Designing a minibinder against a Burkholderiales peptidoglycan endopeptidase

The target is a peptidoglycan endopeptidase from Burkholderiales, or possibly one domain of it, with this sequence: MAAVTIRDAERYLGMVYQPGVFDCASLAVLVQHDLFGRTVSLPGAADRARGRRGQAREITRQHVAAPLSQPATGCAVLLWQDAGFGEPPFNRQWHIGTVFLHQGAVWVLHAANETQGVALKRLSDLTRQGMHLEGFYQWI

The starting minibinder has this sequence: SRSARSFKLSSAERKFLKAGLKDIGNNAKTRKERVRALEKLLKEAKKRGFSEDLIFLIEFLLEQAKQ

This is the structural model for those sequences.
């Protein structure tokens, strides 16, 4: 069985993002099932779209993933950005992506938003663009 | 198995999926409604003879909605 590489991540690029139906967590679940053979049970996208700040963080609080000290291909990465409104810590807009290690860099596959859809970016580019790294997690 | 698998949907398939998911997101308010709408979308995709990759994706979304 061939190891999963960043080339496998490219097959998801350009997929549509639709709040309530297919969001950042939806992609993470799909990729785990499709590429890594893992079944991840999460609340539905509609419930997440109706939720508040910390949606992706709430997913990890359901004990479906455990923290990692080092990133690994196939692990989750949890990020957040300033929503532009609200008081800390409630001003955080959470995102979850899937890590692909490639040539010494951490790449993140994630469903970004309706405009970009599914994108693959270096973690360093995401953080340079204002996202904050919360941590890496191994799906259980 | 994931060999030969690709989500390189055709332009027609991407349009179909985008319109279908947007309609569901806007109009299906309950879990039952979302499940029914996804079942209808799946049936229509099969009727039109769309790719196995599109069928797989809609089936995945349907199973997620049932949770």
């Amino acid at each position: 069985m061939a190891a999963v590489t960043i080339r496998d991540a490219e097959r998801y690029l350009g997929m549509v993002y639709q709040p309530g139906v297919f969001d950042c967590a939806s992609l993470a679940v799909l990729v785990q099932h499709d590429l890594f053979g893992r079944t991840v049970s999460l609340p539905g996208a509609a419930d997440r779209a109706r939720g508040r700040r910390g949606q992706a963080r709430e997913i990890t609080r359901q004990h479906v993933a455990a923290p990692l000290s080092q990133p690994a291909t196939g692990c989750a990465v949890l990020l957040w950005q300033d929503a532009g409104f609200g008081e800390p810590p409630f001003n955080r807009q959470w995102h979850i992506g899937t890590v692909f290690l490639h040539q010494g860099a951490v790449w993140v596959l994630h469903a970004a938003n309706e405009t970009q859809g599914v994108a693959l970016k270096r973690l360093s580019d995401l953080t340079r663009q204002g996202m904050h790294l919360e941590g890496f997690y191994q799906w259980i | 198995s994931r060999s030969a698998r690709s989500f390189k949907l055709s332009s027609a398939e991407r349009k179909f999926l985008k319109a279908g998911l947007k309609d569901i997101g806007n109009n299906a308010k309950t879990r039952k409604e979302r499940v029914r709408a996804l079942e209808k979308l799946l049936k229509e995709a099969k009727k039109r003879g769309f790719s196995e990759d599109l069928i797989f994706l809609i089936e995945f979304l349907l199973e997620q909605a049932k949770q």

All structures and binding effects here are computed estimates, and it would take experiments to confirm them.

The first variant combines R5Y, S6D and F7N in the binder's N-terminal loop with F60Y in helix 3. The starting design, our initial baseline, has no reliable placement on the target, so I can't say what the old residues touch. I'd call this set a predicted loser for binding. The variant has no dependable pose either, leaving no contacts to explain the result.

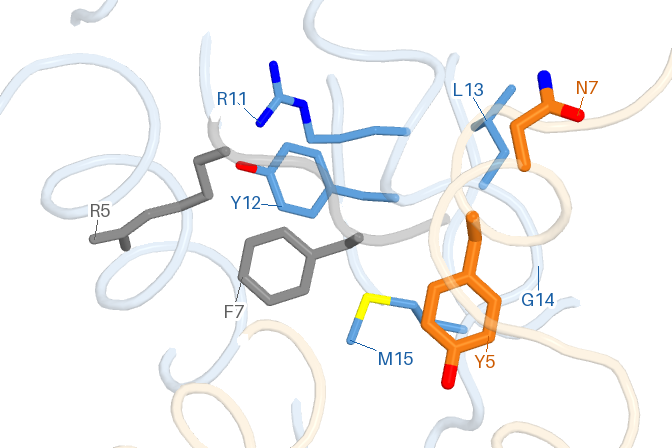
R5Y and F7N near target Arg11, Tyr12 and Met15, with the old binder laid onto the new pose; in the close-ups, old side chains are gray, new ones orange and target residues blue. In every panel, a dashed line is a polar contact in that particular model; the text counts only contacts that most of the models share.

Next, R2G and R5Y in the loop accompany L57V and L61R in helix 3, again at positions with no known partners. Judged against the baseline, this variant's predicted hold on the target is looser. Its placement stays uncertain. Shrinking one leucine and swapping another for a charged residue may cost hydrophobic surface, but that is only a guess.

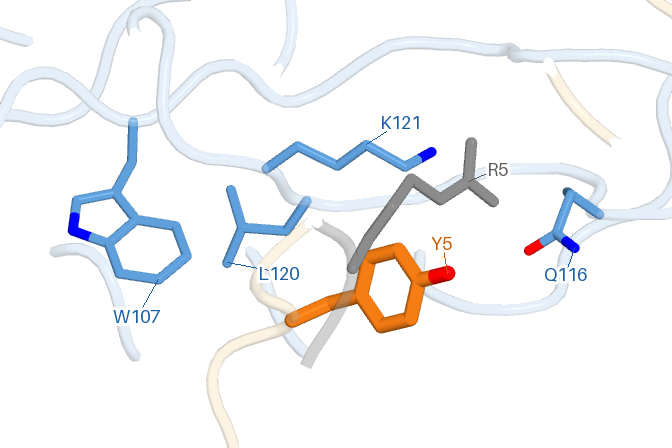
R5Y near target Trp107, Gln116, Leu120 and Lys121, with the old binder laid onto the new pose.

L17F and I24L in helix 1 are tried with F60Y and Q64M in helix 3, none of the old residues having an assignable contact. The computed effect on binding is unfavorable. The binder still finds no definite site, so I can't apportion the loss.

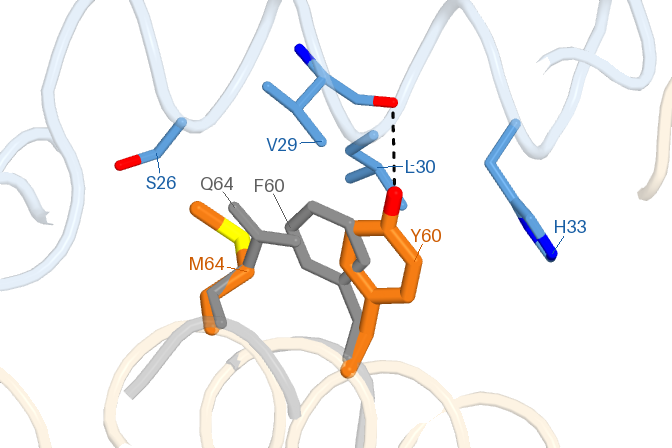
F60Y and Q64M with target Ser26, Val29, Leu30 and His33.

Still without a pose to consult, we come to R5N in the loop, L21W in helix 1, and F56I and Q64Y in helix 3. I'd expect this combination to be a loser for binding. The new aromatic rings bring no trustworthy pose, and the cause of the decline is unclear.

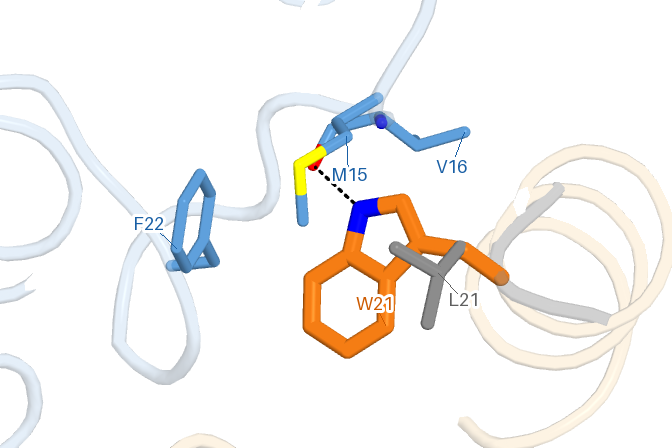
L21W near target Met15, Val16 and Phe22, with the old binder laid onto the new pose.

Another variant carries F7L in the loop, I24V in helix 1, F56Y in helix 3 and Q67E at the C-terminus, all from the same unplaced baseline. Its modelled hold is neither firmer nor looser, and the starting design stays. These fairly conservative replacements leave the binder as poorly located as before.

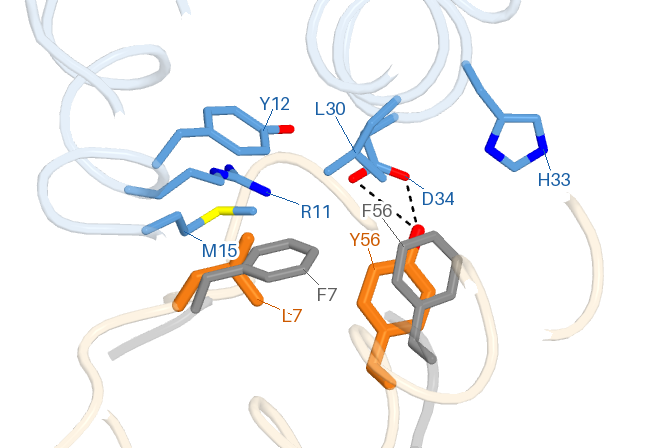
F7L and F56Y with target Arg11, Tyr12, Met15, Leu30, His33 and Asp34.

Now F7Q in the loop joins L21F in helix 1, R31K in helix 2 and L57W in helix 3, whose old partners are likewise unknown. The predicted effect is favorable, and this variant becomes the baseline. A credible pose appears. The binder's Phe21 lies against target Val16, Gln18, Val21 and Phe22, while its Trp57 covers target Arg11, Tyr12, Met15 and Leu30. Gln7 only grazes target Arg11, and Lys31 makes no lasting contact. I infer that the two new aromatics anchor the binder on a largely hydrophobic patch, though neither is tested alone.

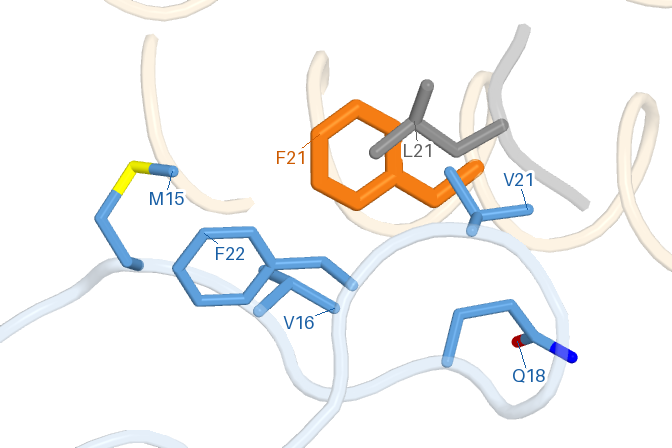
L21F with target Met15, Val16, Gln18, Val21 and Phe22.

The next pair is A4P in the loop and G25A in helix 1. Ala4 has no stable partner, and Gly25 brushes target Gln18, Pro19 and Val21. I'd call the pair a predicted winner, and both are carried forward. Ala25 now rests on target Gln18, while Pro4 has no regular contact. Alanine adds a methyl group and favors a helix more than glycine does, and proline restricts a loop, so either packing or reduced flexibility could account for the gain.

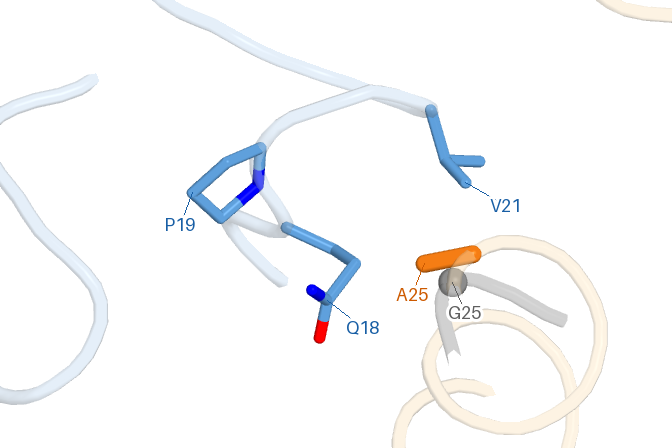
G25A with target Gln18, Pro19 and Val21.

L9D in the loop comes with K18A, F21G and K22Y in helix 1. In the baseline, Lys18 leans on target Val16, and Phe21 sits against Met15, Val16, Gln18, Val21 and Phe22. Leu9 skims target Gly14, and Lys22 skims Gln18 and Glu114. The variant's predicted hold is far looser, and it no longer has a reliable pose. My main suspect is the loss of the Phe21 ring, since glycine offers nothing to fill its place and also weakens helices, but the other replacements may contribute.

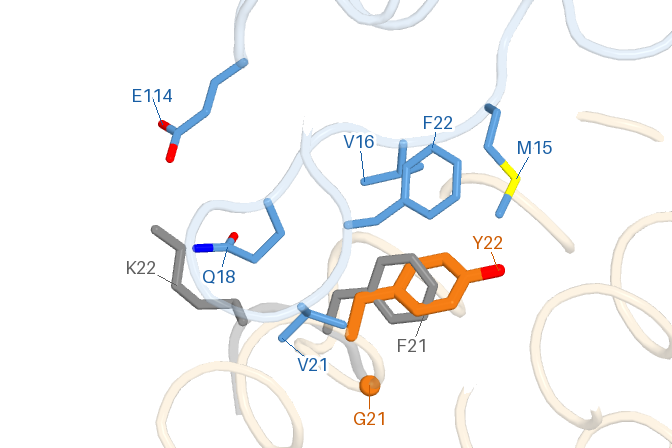
F21G and K22Y with target Met15, Val16, Gln18, Val21, Phe22 and Glu114, the variant laid onto the earlier design's pose.

R5H, S6N, Q7F and K8R rewrite a continuous stretch of the binder's loop. Arg5 sits close to the similarly charged target Arg11, Ser6 and Gln7 have no consistent partners, and Lys8 just reaches target Leu13. The computed effect is strongly favorable, giving us a new baseline.

The pose shifts and the loop engages. His5 hydrogen-bonds to target Asp34, and Asn6 lies against target Arg11. Phe7 settles onto target Tyr12, Met15 and Leu30. Both Phe7 and Arg8 form main-chain hydrogen bonds with the backbone of Arg11, and Arg8 also rests against that residue and bonds to the backbone of target Glu10. Elsewhere, the binder's Trp57 picks up target Val16 and Phe22, while its Arg14, Leu17 and Phe21 give up packing on Gly14, Val16 and Phe22, respectively. The gain probably reflects relieved repulsion, a buried ring and backbone pairing together. Phe7 was present in the starting design too, so it evidently needs the right surroundings.

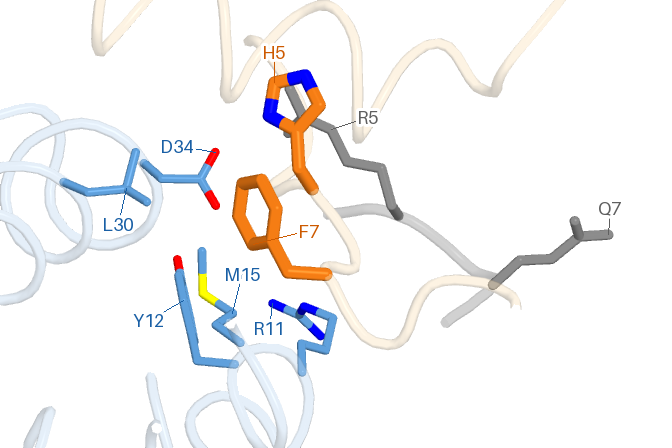
Q7F and R5H with target Arg11, Tyr12, Met15, Leu30 and Asp34, the old binder laid onto the new pose.

L17M and L61Y follow. Leu17, in helix 1, lightly touches target Val16, and Leu61, in helix 3, lies against target Phe22. I'd call this pair a loser for predicted binding. Met17 remains marginal, while Tyr61 moves onto target Val21 and hydrogen-bonds to its backbone, and the binder's Phe21 regains target Phe22. These added contacts don't explain the loss. Perhaps leucine fits better at position 61, or the new bond fails to repay the cost of taking a hydroxyl out of water.

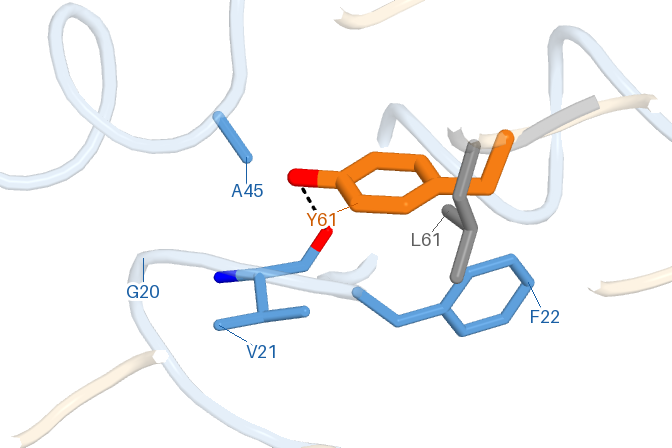
L61Y with target Gly20, Val21, Phe22 and Ala45.

K43R changes a helix 2 residue that has no sustained contact with the target. Against the baseline, the modelled hold is about the same, and Lys43 stays. Arg43 also lacks a partner, as one might expect when one positive side chain replaces another away from the interface.

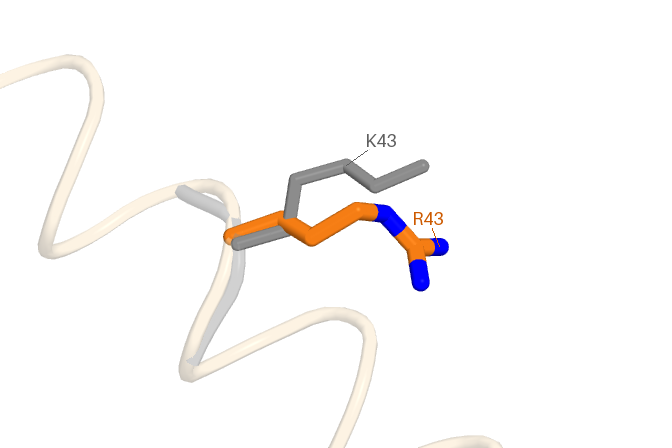
K43R, with no target residue close enough to be drawn.

The next variant makes H5K, F21T, F56S and Q64L. His5 bonds to target Asp34, and Phe21 covers target Val16, Gln18 and Val21. In helix 3, Phe56 rests on target Leu30 and Gln64 grazes target Val29. The predicted effect is strongly unfavorable, and the pose becomes uncertain. Two contacting rings have given way to small polar side chains, and lysine returns a positive charge to the neighborhood of target Arg11. Any of these could be responsible.

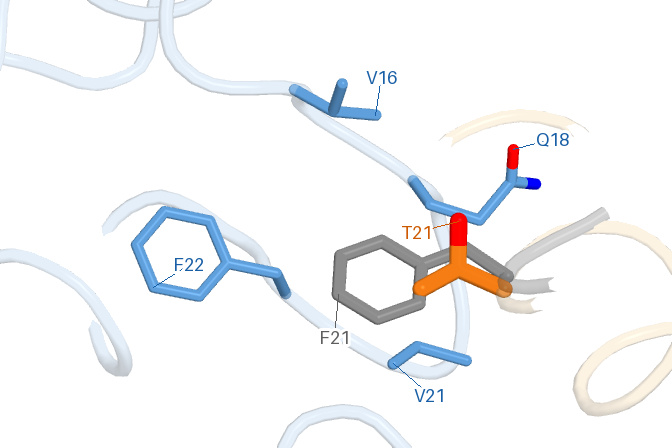
F21T with target Val16, Gln18, Val21 and Phe22.

F7Y and F56E alter two binder residues that share target Leu30. Phe7 also contacts Tyr12 and Met15 and pairs with the Arg11 backbone. I'd expect this variant to be a loser for binding. The pose shifts, leaving Tyr7 and Glu56 only brushing target Arg11. The binder's Asp53 gains a salt bridge to that arginine, but His5 loses its bond to Asp34, and Arg8 loses its backbone pairing and packing with Arg11. Adding a hydroxyl and a carboxylate around a hydrophobic patch probably dislodges the loop, and the salt bridge appears not to compensate.

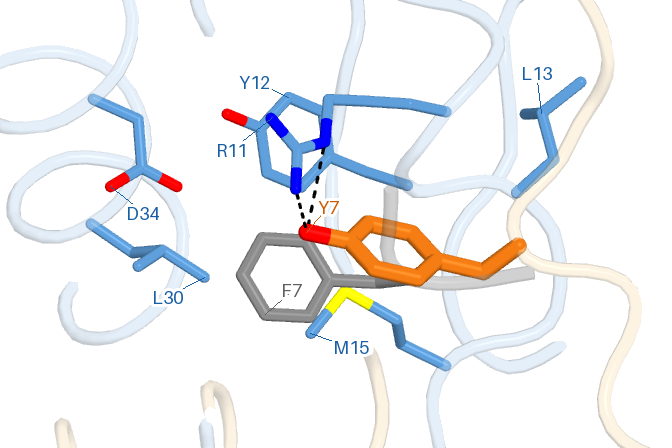
F7Y with target Arg11, Tyr12, Met15, Leu30 and Asp34.

H5G, R34A, F56Y and L61K are tried together. His5 bonds to target Asp34, the binder's Arg34 in helix 2 lies against target Ala46, and Phe56 and Leu61 meet target Leu30 and Phe22, respectively. Compared with the baseline, the computed hold is much looser. No dependable pose survives. The likely trouble is cumulative: two contacting side chains are cut back while two hydrophobic ones become more polar.

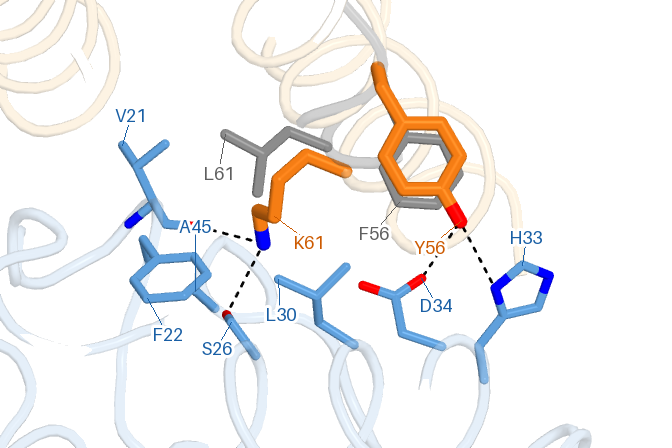
F56Y and L61K with target Val21, Phe22, Leu30, His33 and Asp34.

Then come P4D, K22H, R34V and W57F. Pro4 and Lys22 lightly touch target Asp34 and Gln18, respectively, Arg34 rests on target Ala46, and Trp57 spans target Met15, Val16 and Phe22. The modelled effect on binding is strongly unfavorable. Phe57 keeps Met15 and Phe22 and reaches Leu30, but drops Val16, and the binder's Phe56 loses Leu30. Asp4, His22 and Val34 only skim target Arg11, Gln18 and Ala46, in that order. The smaller ring may fill the site less well than tryptophan, although these modest contact changes don't fully explain so large a drop.

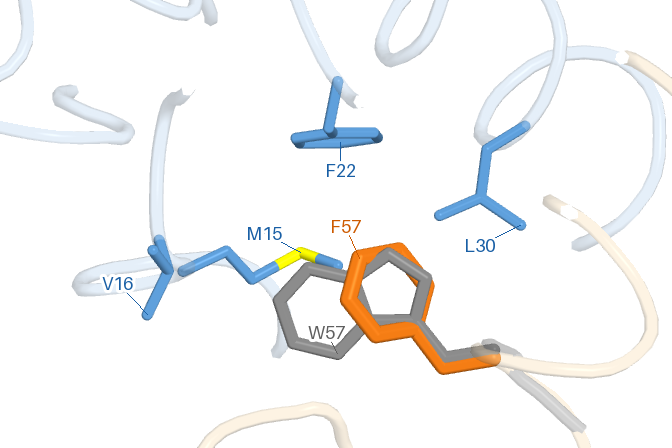
W57F with target Met15, Val16, Phe22 and Leu30.

F7W and R8N are combined with R34L and F56I. Phe7 occupies the target's Tyr12, Met15 and Leu30 patch, and both it and Arg8 pair with the Arg11 backbone. Arg34 contacts target Ala46, and Phe56 contacts Leu30. I'd call this a heavy predicted loss, and the binder's placement becomes unreliable. Tryptophan may be too bulky to sit where Phe7 does while preserving the backbone bonds, but the accompanying replacements also disturb contacts.

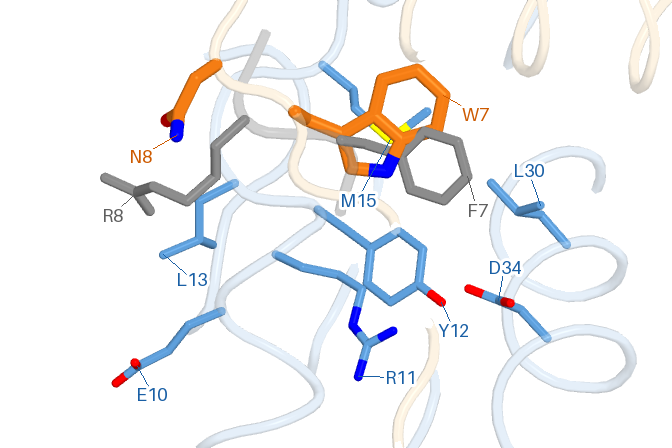
F7W and R8N with target Glu10, Arg11, Tyr12, Met15 and Leu30.

Another set is R14N, L17V, L38F and W57D. In helix 1, Arg14 grazes target Gly14 and Val16, and Leu17 grazes Val16. Leu38 in helix 2 has no regular target partner, while Trp57 lies on target Met15, Val16 and Phe22. The variant's predicted hold is far looser than the baseline's, with no credible pose. Aspartate at position 57 is the likeliest cause, since it puts a small, charged group where a large ring covered hydrophobic surface.

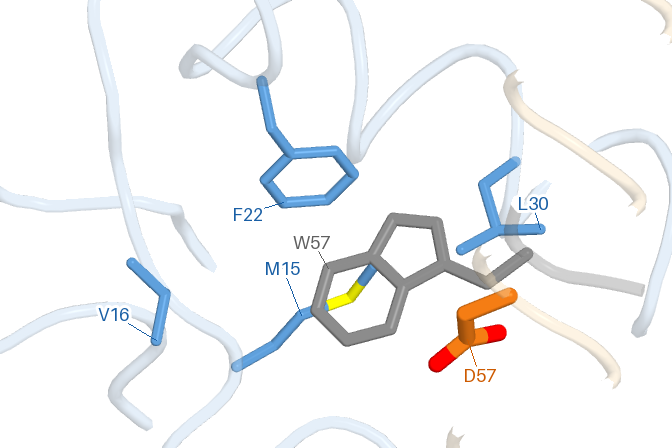
W57D with target Met15, Val16, Phe22 and Leu30.

S3K changes a loop residue that just reaches target Asp34. The computed effect is favorable, and this variant becomes the baseline. Lys3 makes no persistent contact itself, but the binder's Phe56 moves from target Leu30 to Asp34. The gain belongs to this single replacement, yet the contacts don't show why. Longer-range attraction to the acidic Asp34 is one possibility.

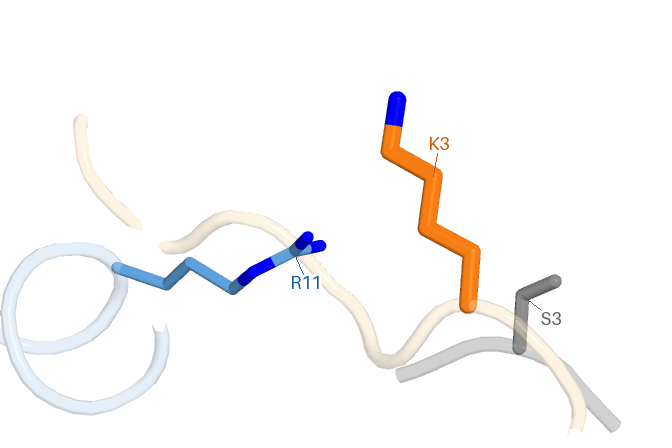
S3K with target Arg11.

F7W, R14L, F21Y and F60Y are made on that baseline. Phe7 pairs with the target's Arg11 backbone and contacts Tyr12, Met15 and Leu30, while Arg14 skims target Gly14 and Val16. Phe21 covers target Val16, Gln18 and Val21, and Phe60 covers Val29 and Leu30. I'd call this variant a loser by a wide predicted margin. The binder adopts a different pose. Trp7 leaves the hydrophobic patch for target Arg11 and Leu35 and bonds to Asp8, and Leu14 also meets Arg11. Tyr21 bonds to the backbones of target Val16 and Gln18 and lies against Val16, Val21 and Phe22, while Tyr60 rests on target Ser26 and Val29. The new hydrogen bonds apparently don't make up for losing the fit of Phe7, which supports the idea that tryptophan is too large there.

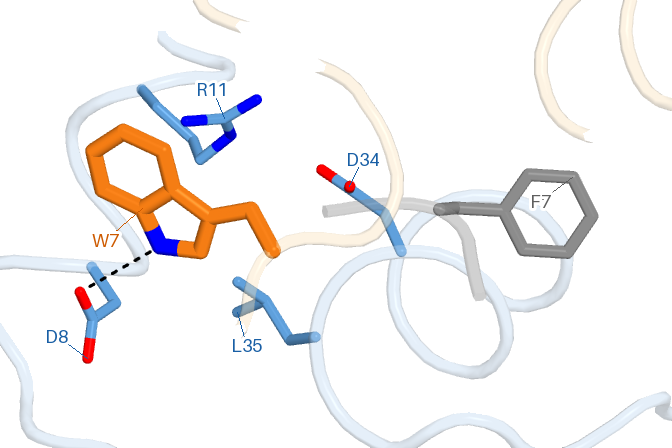
F7W with target Asp8, Arg11, Asp34 and Leu35, the old binder laid onto the new pose.

The best design overall is the S3K variant, which has a confidently modelled interface and is predicted to bind far better than the start. It carries S3K, A4P, R5H, S6N, K8R, L21F, G25A, R31K and L57W, with the original Phe7 restored. Its sequence is: SRKPHNFRLSSAERKFLKAGFKDIANNAKTKKERVRALEKLLKEAKKRGFSEDLIFWIEFLLEQAKQ

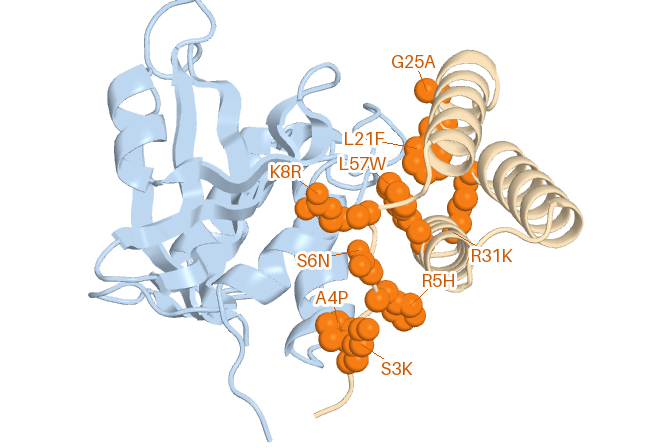
The whole final complex, with the target in pale blue, the binder in pale orange and side chains that differ from the start as orange spheres.

For this target, the predictions favor a hydrophobic, largely aromatic face, though most replacements were tested in groups and their individual roles are inferred. The binder's Phe7 sits on target Tyr12, Met15 and Leu30, its Phe21 on Val16, Gln18 and Val21, and its Trp57 on Met15, Val16 and Phe22. Around these, Phe60 covers target Val29 and Leu30, Phe56 meets His33 and Asp34, and Ile24 and Leu61 contact Val21. Ala25 suits the close approach to target Gln18, while Lys18 leans on target Val16 and Lys22 forms a salt bridge with target Glu114.

The predictions also favor a loop that follows the target's backbone, with Phe7 bonded to Arg11 and Arg8 to Glu10. His5 supplies a hydrogen bond to target Asp34, Pro4 and Asn6 rest against Arg11, and lysine is preferred over serine at position 3. They argue against a positive charge at position 5, small or charged side chains in place of the contacting aromatics, and phenylalanine in place of Trp57. Nor is bigger or more polar necessarily better: on the docked binder, every variant with tryptophan at position 7, or tyrosine at 7, 21, 56, 60 or 61, is predicted to bind less well, even when it gains a hydrogen bond.